# Shaping a helical minibinder against a plant RNase H domain

The target is an RNase H type-1 domain-containing protein from the Brassicaceae, and the sequence here may be just one domain of it. The binding site is built mostly from helices rich in aliphatic and aromatic side chains, with loops and a few strand residues completing it.

Target sequence: MTNVERHRRHLSISGVCQVCKGGEETIIHILRDCPAMEGIWRRLVPISKRQEFFSQTLLAWIYSNLGDEGRIGDTTWATLFAMAVWWGWKWRCINVFNGAGRCRDRVQFVKTQATEVKLAWKTETTSSMRNVVRVERLIAWTRPGLGWVKLNTDGASRGNPGLATAGGVLRDDSGQWRRGFALNIGICSALLAELWGVYYGLCIAWEHRAQRVEIEVDSEMVVGFLTTGIGEANPLSFLVHLCHGFISRDWIVRVSHVYREANRLADGLAN

The starting minibinder, 81 residues with three helices: MSLEEKIELFEFLKDKILDIARNGTNLSIEEVKEIYLEGKNTAYEIMEEYVESGDIENLLFNIFRYAISYRAFKRWKERNQ

No experiment stands behind these structures or binding outcomes; all are computed predictions. Each variant is made from the best design so far and compared with it.

## Helix 3 and the adjoining loop

The binder is changed by Arg71Asp, in helix 3, and what follows is a large predicted gain in binding. The arginine packs against target Trp121, whereas the aspartate only grazes target Thr76, Thr79 and Trp121, and binder Arg75 now leans on that tryptophan. Since the aspartate makes so little contact, the benefit probably comes from removing a long, positive side chain near target Lys118. Asp71 is carried forward.

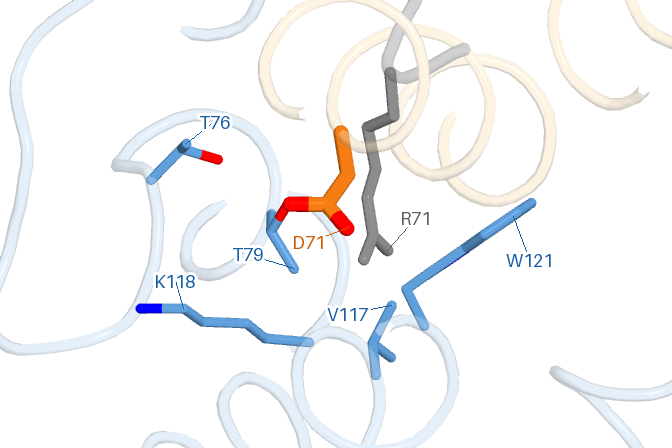
Binder Arg71Asp, with the old side chain in gray, the new one in orange, and target residues including Thr76, Thr79 and Trp121 in blue. Dashes in these pictures mark polar contacts in a single prediction; a bond that most other predictions lack is treated as absent in the text.

Leu18Met in helix 1, together with Glu57Phe in helix 3, seems binding-neutral in the prediction. Methionine rests on target Trp121 as leucine does. Glu57 lies against target Trp89 and Leu183; in a shifted pose, phenylalanine keeps Trp89 and reaches Trp86, Ile185, Cys188, Leu192 and Trp196. The contacts do not explain why this broader hydrophobic footprint brings no net gain. Neither mutation is kept.

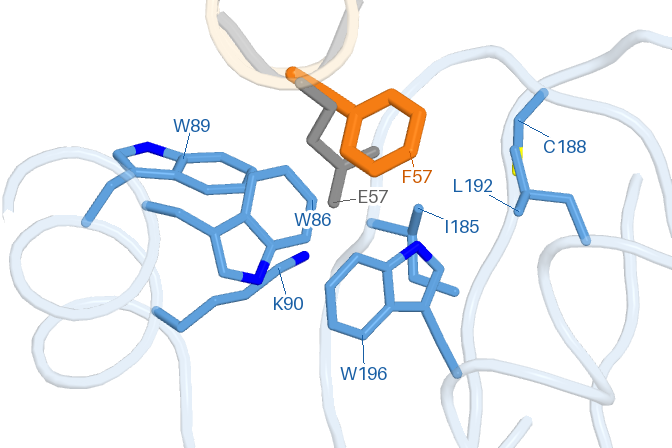
Glu57Phe among target Trp86, Trp89, Ile185 and Trp196, with the old binder laid onto the new pose.

The Asp55Asn variant is judged equivalent to the best design so far in computed binding. In the loop before helix 3, the aspartate just brushes target Asn184, and the asparagine has no lasting partner. The charge here appears to matter little, and Asp55 stays.

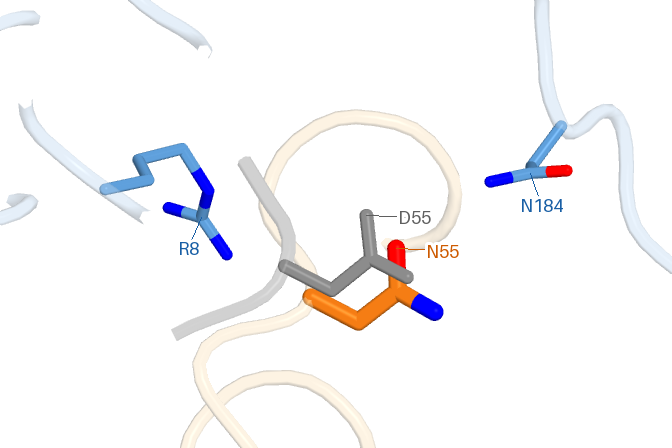
Asp55Asn with target Arg8 and Asn184.

## Helix 1 and the start of helix 3

For Glu8Asp, in helix 1, the predicted call is no difference. Glutamate scarcely reaches target Ile187, while aspartate settles against it. A carboxylate has little to offer an aliphatic side chain, which may be why the closer contact earns nothing. Glu8 is retained.

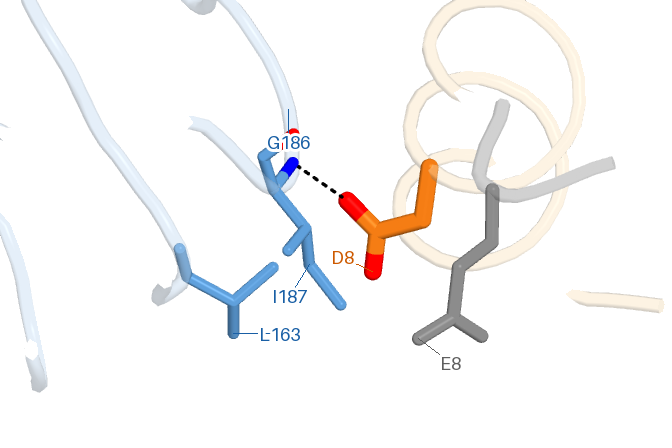
Glu8Asp with target Leu163, Gly186 and Ile187.

The variant combining Arg22Gln in helix 1 and Glu57Val in helix 3 is expected to bind less tightly than the best design so far. Arg22 lies against target Trp121, Glu232 and Ala233, and hydrogen-bonds to Ser237 and the backbone of Glu232 and Asn234. Glutamine keeps only the packing with Glu232 and Ala233. Val57 holds target Trp89 but lets go of Leu183. The lost hydrogen bonds are a plausible cause, though neither mutation is tested alone. Both are dropped.

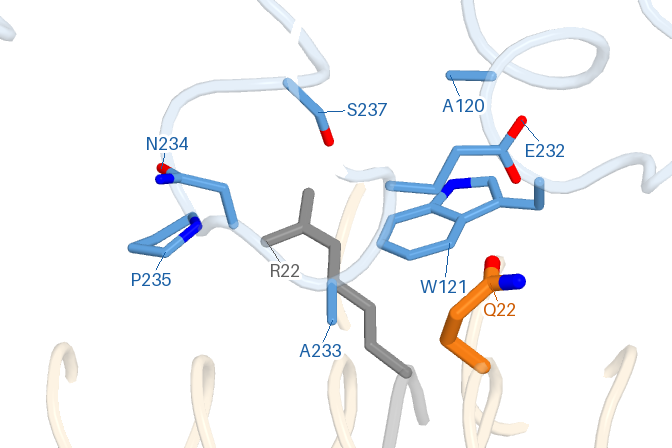
Arg22Gln with target Trp121, Glu232, Ala233, Asn234 and Ser237.

The prediction for Ile7Trp in helix 1 with Ile56Glu in helix 3 is severely impaired binding. The tryptophan keeps Ile7's contact with target Ile187 but loses Gly186. Glu56 still sits against target Ile27 and Trp89, and adds contacts with Met1 and Thr2, including a hydrogen bond to the Thr2 backbone. Placing a charge on that hydrophobic patch probably costs more than the bond repays, although the bulky tryptophan may share the blame. Both isoleucines stay.

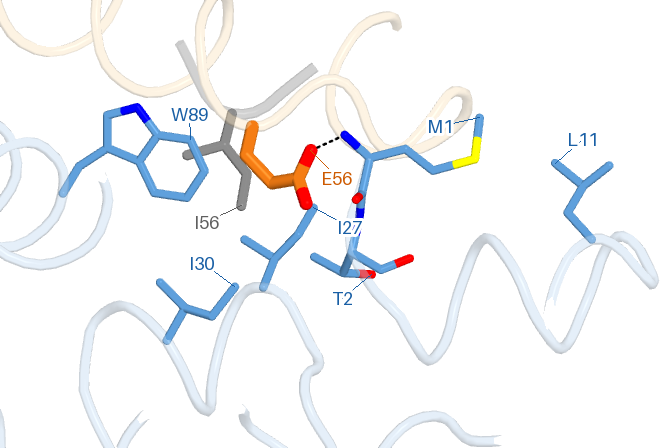
Ile56Glu with target Met1, Thr2, Ile27 and Trp89.

## Around the target helix carrying Ile62 and Tyr63

Changing the binder by Leu59Phe, in helix 3, brings a large predicted loss of binding. The leucine nestles against target Ile62. With phenylalanine the binder cannot be placed reliably, so there are no new contacts to interpret. My guess is that the rigid ring is too big for the space. Binder Leu59 remains.

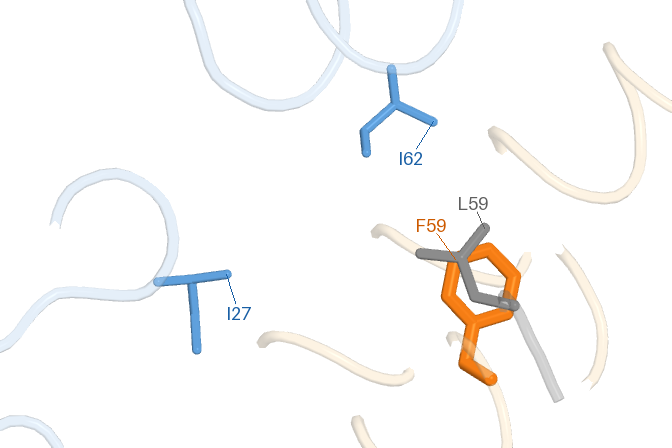
Binder Leu59Phe with target Ile27 and Ile62.

Glu48Pro, in helix 2, seems to hurt modelled binding badly. The glutamate lies across target Leu59 and Tyr63 and hydrogen-bonds to the tyrosine. Proline retains only the leucine contact, and the binder docks differently. Proline also lacks the backbone NH that a helix relies on, so distortion of helix 2 may compound the lost bond. Glu48 is kept.

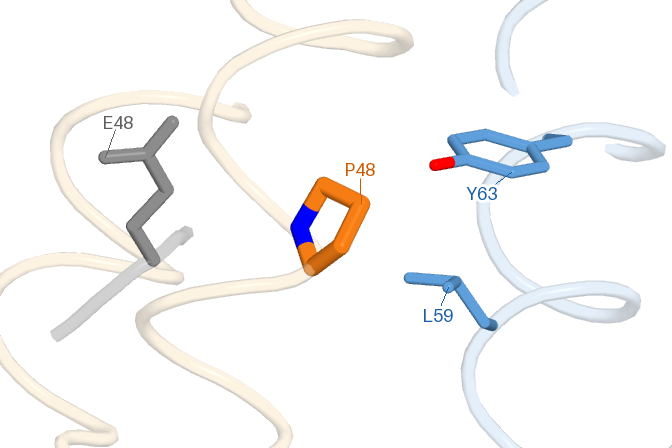
Glu48Pro with target Leu59 and Tyr63, the old binder superposed on the new pose.

## Along helix 3 and at the tip of helix 1

The variant with Ile56Val and Lys74Thr, both in helix 3, comes out level with the best design so far in predicted binding. Valine preserves the contacts with target Ile27 and Trp89 and adds Leu11, suggesting that a smaller hydrophobe suits this patch. Threonine gives up the lysine's hydrogen bond to the target Glu69 backbone, but also removes a positive charge near target Arg71, and these effects may cancel. Neither is adopted.

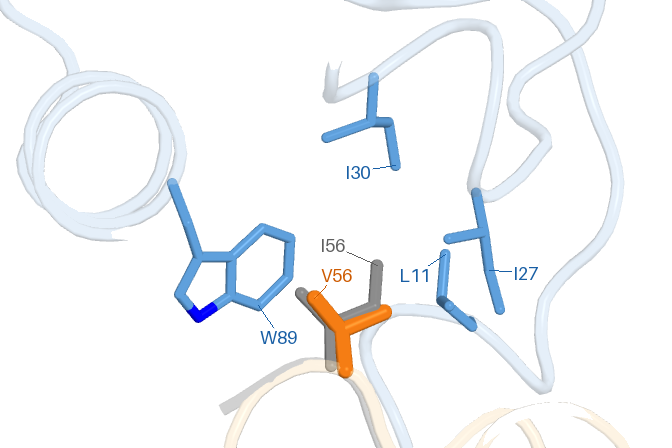
Ile56Val with target Leu11, Ile27, Ile30 and Trp89.

For Glu4Met, near the start of helix 1, the computed call is no difference. Glutamate only skims target Leu163 and Ile187, and methionine makes no consistent contact. The position is probably too peripheral for a hydrophobic side chain to help, and Glu4 stays.

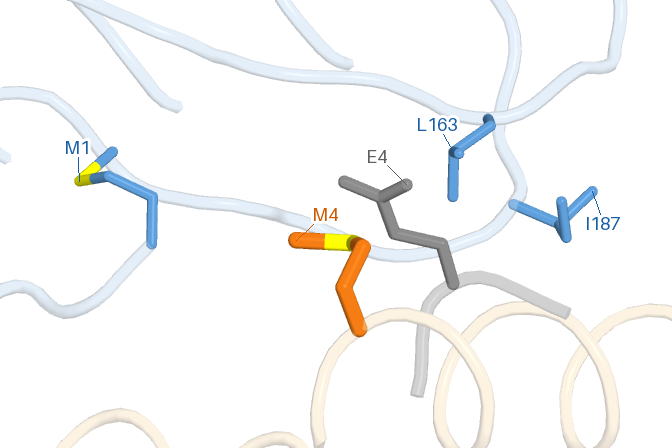
Glu4Met with target Met1, Leu163 and Ile187.

The variant with Phe61Tyr and Arg75Asp, both in helix 3, is expected to bind more tightly than the best design so far. Phe61 packs against target Trp86 and Trp196, while tyrosine makes only glancing contact with Trp86, Leu163 and Gly186. Asp75 stays against target Trp121, as the arginine does. The pose shifts: binder Asp71 now presses on that tryptophan, binder Arg22 hydrogen-bonds to its backbone, and binder Phe64 and Ile68 leave target Trp196 and Phe238, respectively. An acid may suit nearby target Lys118 and Lys122 better than arginine, but the mutations' effects cannot be separated. Both are carried forward.

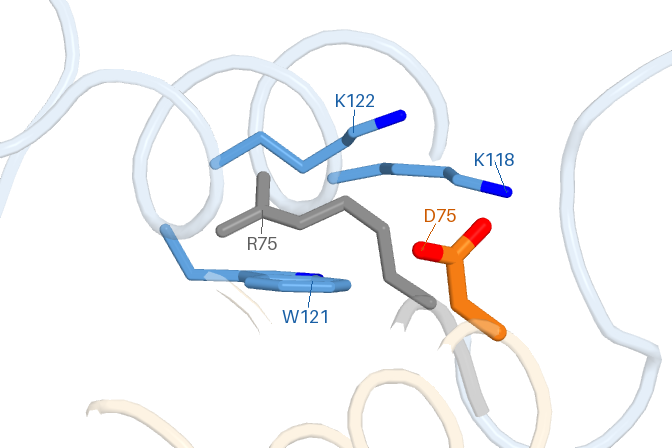
Arg75Asp with target Lys118, Trp121 and Lys122.

The prediction for Glu78Phe, near the end of helix 3, is unaltered binding. The glutamate's salt bridge to target Arg71 disappears, phenylalanine finds no stable partner, and binder Lys74 loses its hydrogen bond to the target Glu69 backbone. These polar links may be worth little because water competes for them. Glu78 remains.

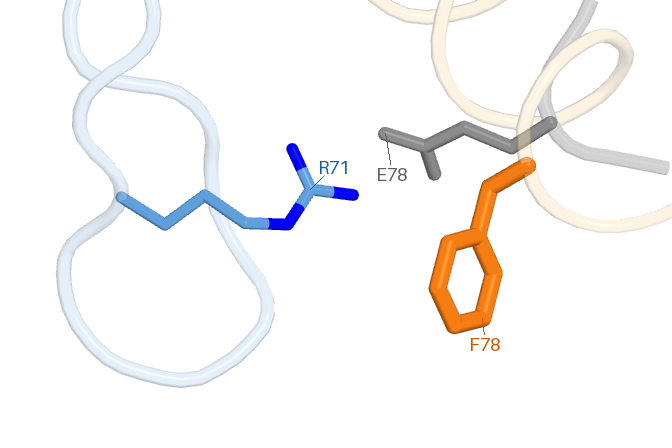
Glu78Phe with target Arg71.

## The hydrophobic face and its borders

The binder is changed by Ala21Ile in helix 1 and Val51Trp in helix 2, and predicted binding falls sharply. Alanine fits against target Trp121, a contact isoleucine loses, while tryptophan meets the same target Leu58 and Leu59 as valine. The binder shifts, and its Arg22 trades the hydrogen bond to the target Trp121 backbone for a salt bridge with target Glu232. Either larger side chain could be levering the binder out of position. Neither is kept.

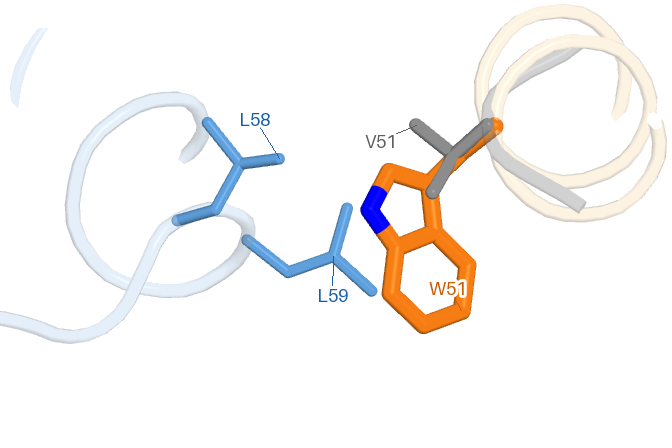
Val51Trp with target Leu58 and Leu59, the old binder overlaid on the new pose.

Tyr70Lys, in helix 3, seems neutral for modelled binding. Tyrosine rests on target Thr76 and Ala78 and hydrogen-bonds to the Asp68 backbone. Lysine loses the packing but keeps that bond, adding another to the target Leu66 backbone and a salt bridge to Glu69. This looks like an even exchange, and Tyr70 stays.

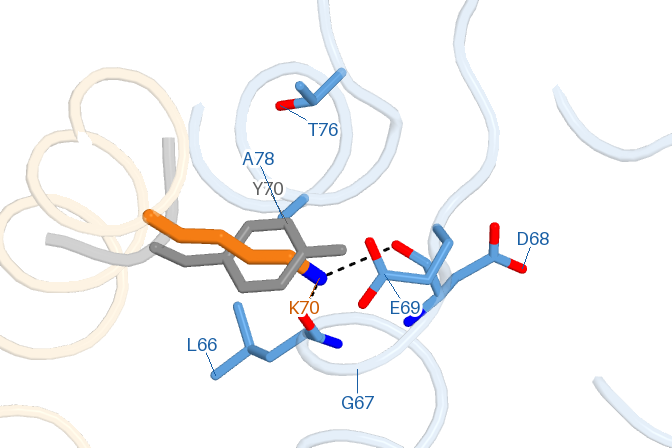
Tyr70Lys with target Leu66, Asp68, Glu69, Thr76 and Ala78.

The variant with Lys16Glu in helix 1 and Trp76Phe in helix 3 is judged equivalent to the best design so far in computed binding. Neither position engages the target consistently, before or after. That probably explains why a charge reversal and a smaller ring are tolerated, even though the pose moves. Both are left out.

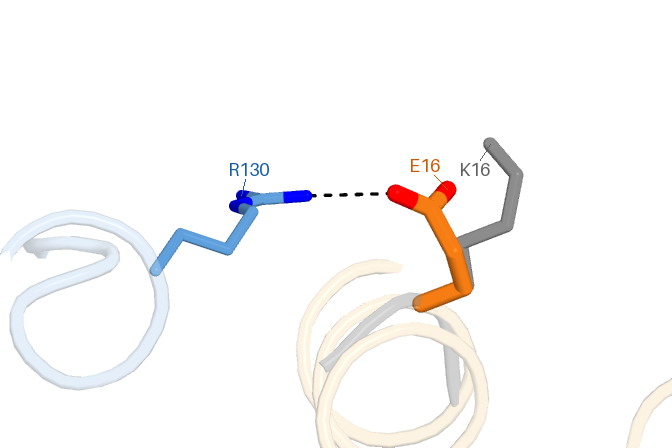
Lys16Glu with target Arg130, the old binder laid onto the new pose.

For Leu60His, in helix 3, the predicted call is worse binding. Both side chains sit among target Leu31, Val85, Trp86 and Trp89, and histidine even adds a hydrogen bond to the Val85 backbone. However, the pose shifts, separating binder Glu57 from target Trp86 and binder Ile63 from target Phe81. Burying a polar ring in this greasy pocket likely costs more than the bond returns. Leu60 is retained.

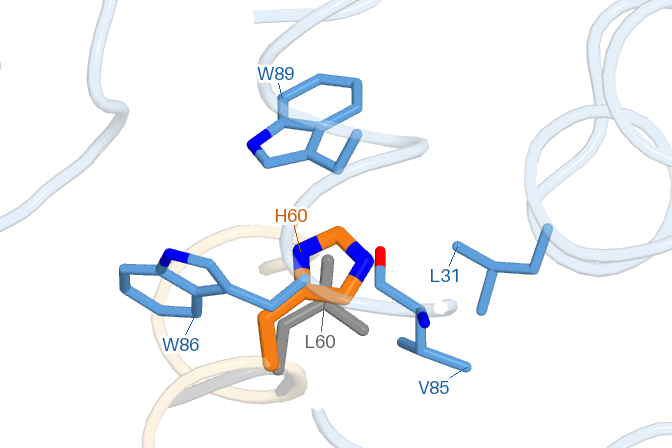
Leu60His among target Leu31, Val85, Trp86 and Trp89, with the old binder superposed on the new pose.

## The whole interface

The best design overall carries Phe61Tyr, Arg71Asp and Arg75Asp. It ranks far above the start in predicted binding, and its interface is modelled with confidence.

Final sequence: MSLEEKIELFEFLKDKILDIARNGTNLSIEEVKEIYLEGKNTAYEIMEEYVESGDIENLLYNIFRYAISYDAFKDWKERNQ

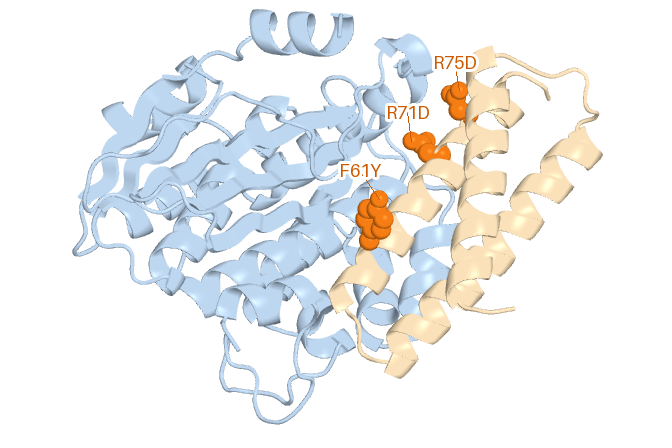
The final complex, with the target in pale blue, the binder in pale orange, and side chains that differ from the start as orange spheres.

The predictions favor a hydrophobic stripe along binder helix 3, with a branched aliphatic residue at 56 and leucines at 59 and 60. Binder Ile63 and Phe64 continue the stripe, though neither is varied. Helix 2 supports it with Val51 against target Leu58 and Leu59, and Glu48 hydrogen-bonded to target Tyr63.

Around target Trp121, the favored binder has a small Ala21, a hydrogen-bonding Arg22, and aspartate rather than arginine at 71. Asp75 is favored in combination with Tyr61. The evidence for binder positions 21, 22, 51 and 56 likewise comes only from paired mutations, while positions 4, 8, 55, 70 and 78 each tolerate the single change tried.

What the predictions counsel against is polarity or charge in the hydrophobic stripe, extra bulk where the fit appears snug, and proline within helix 2.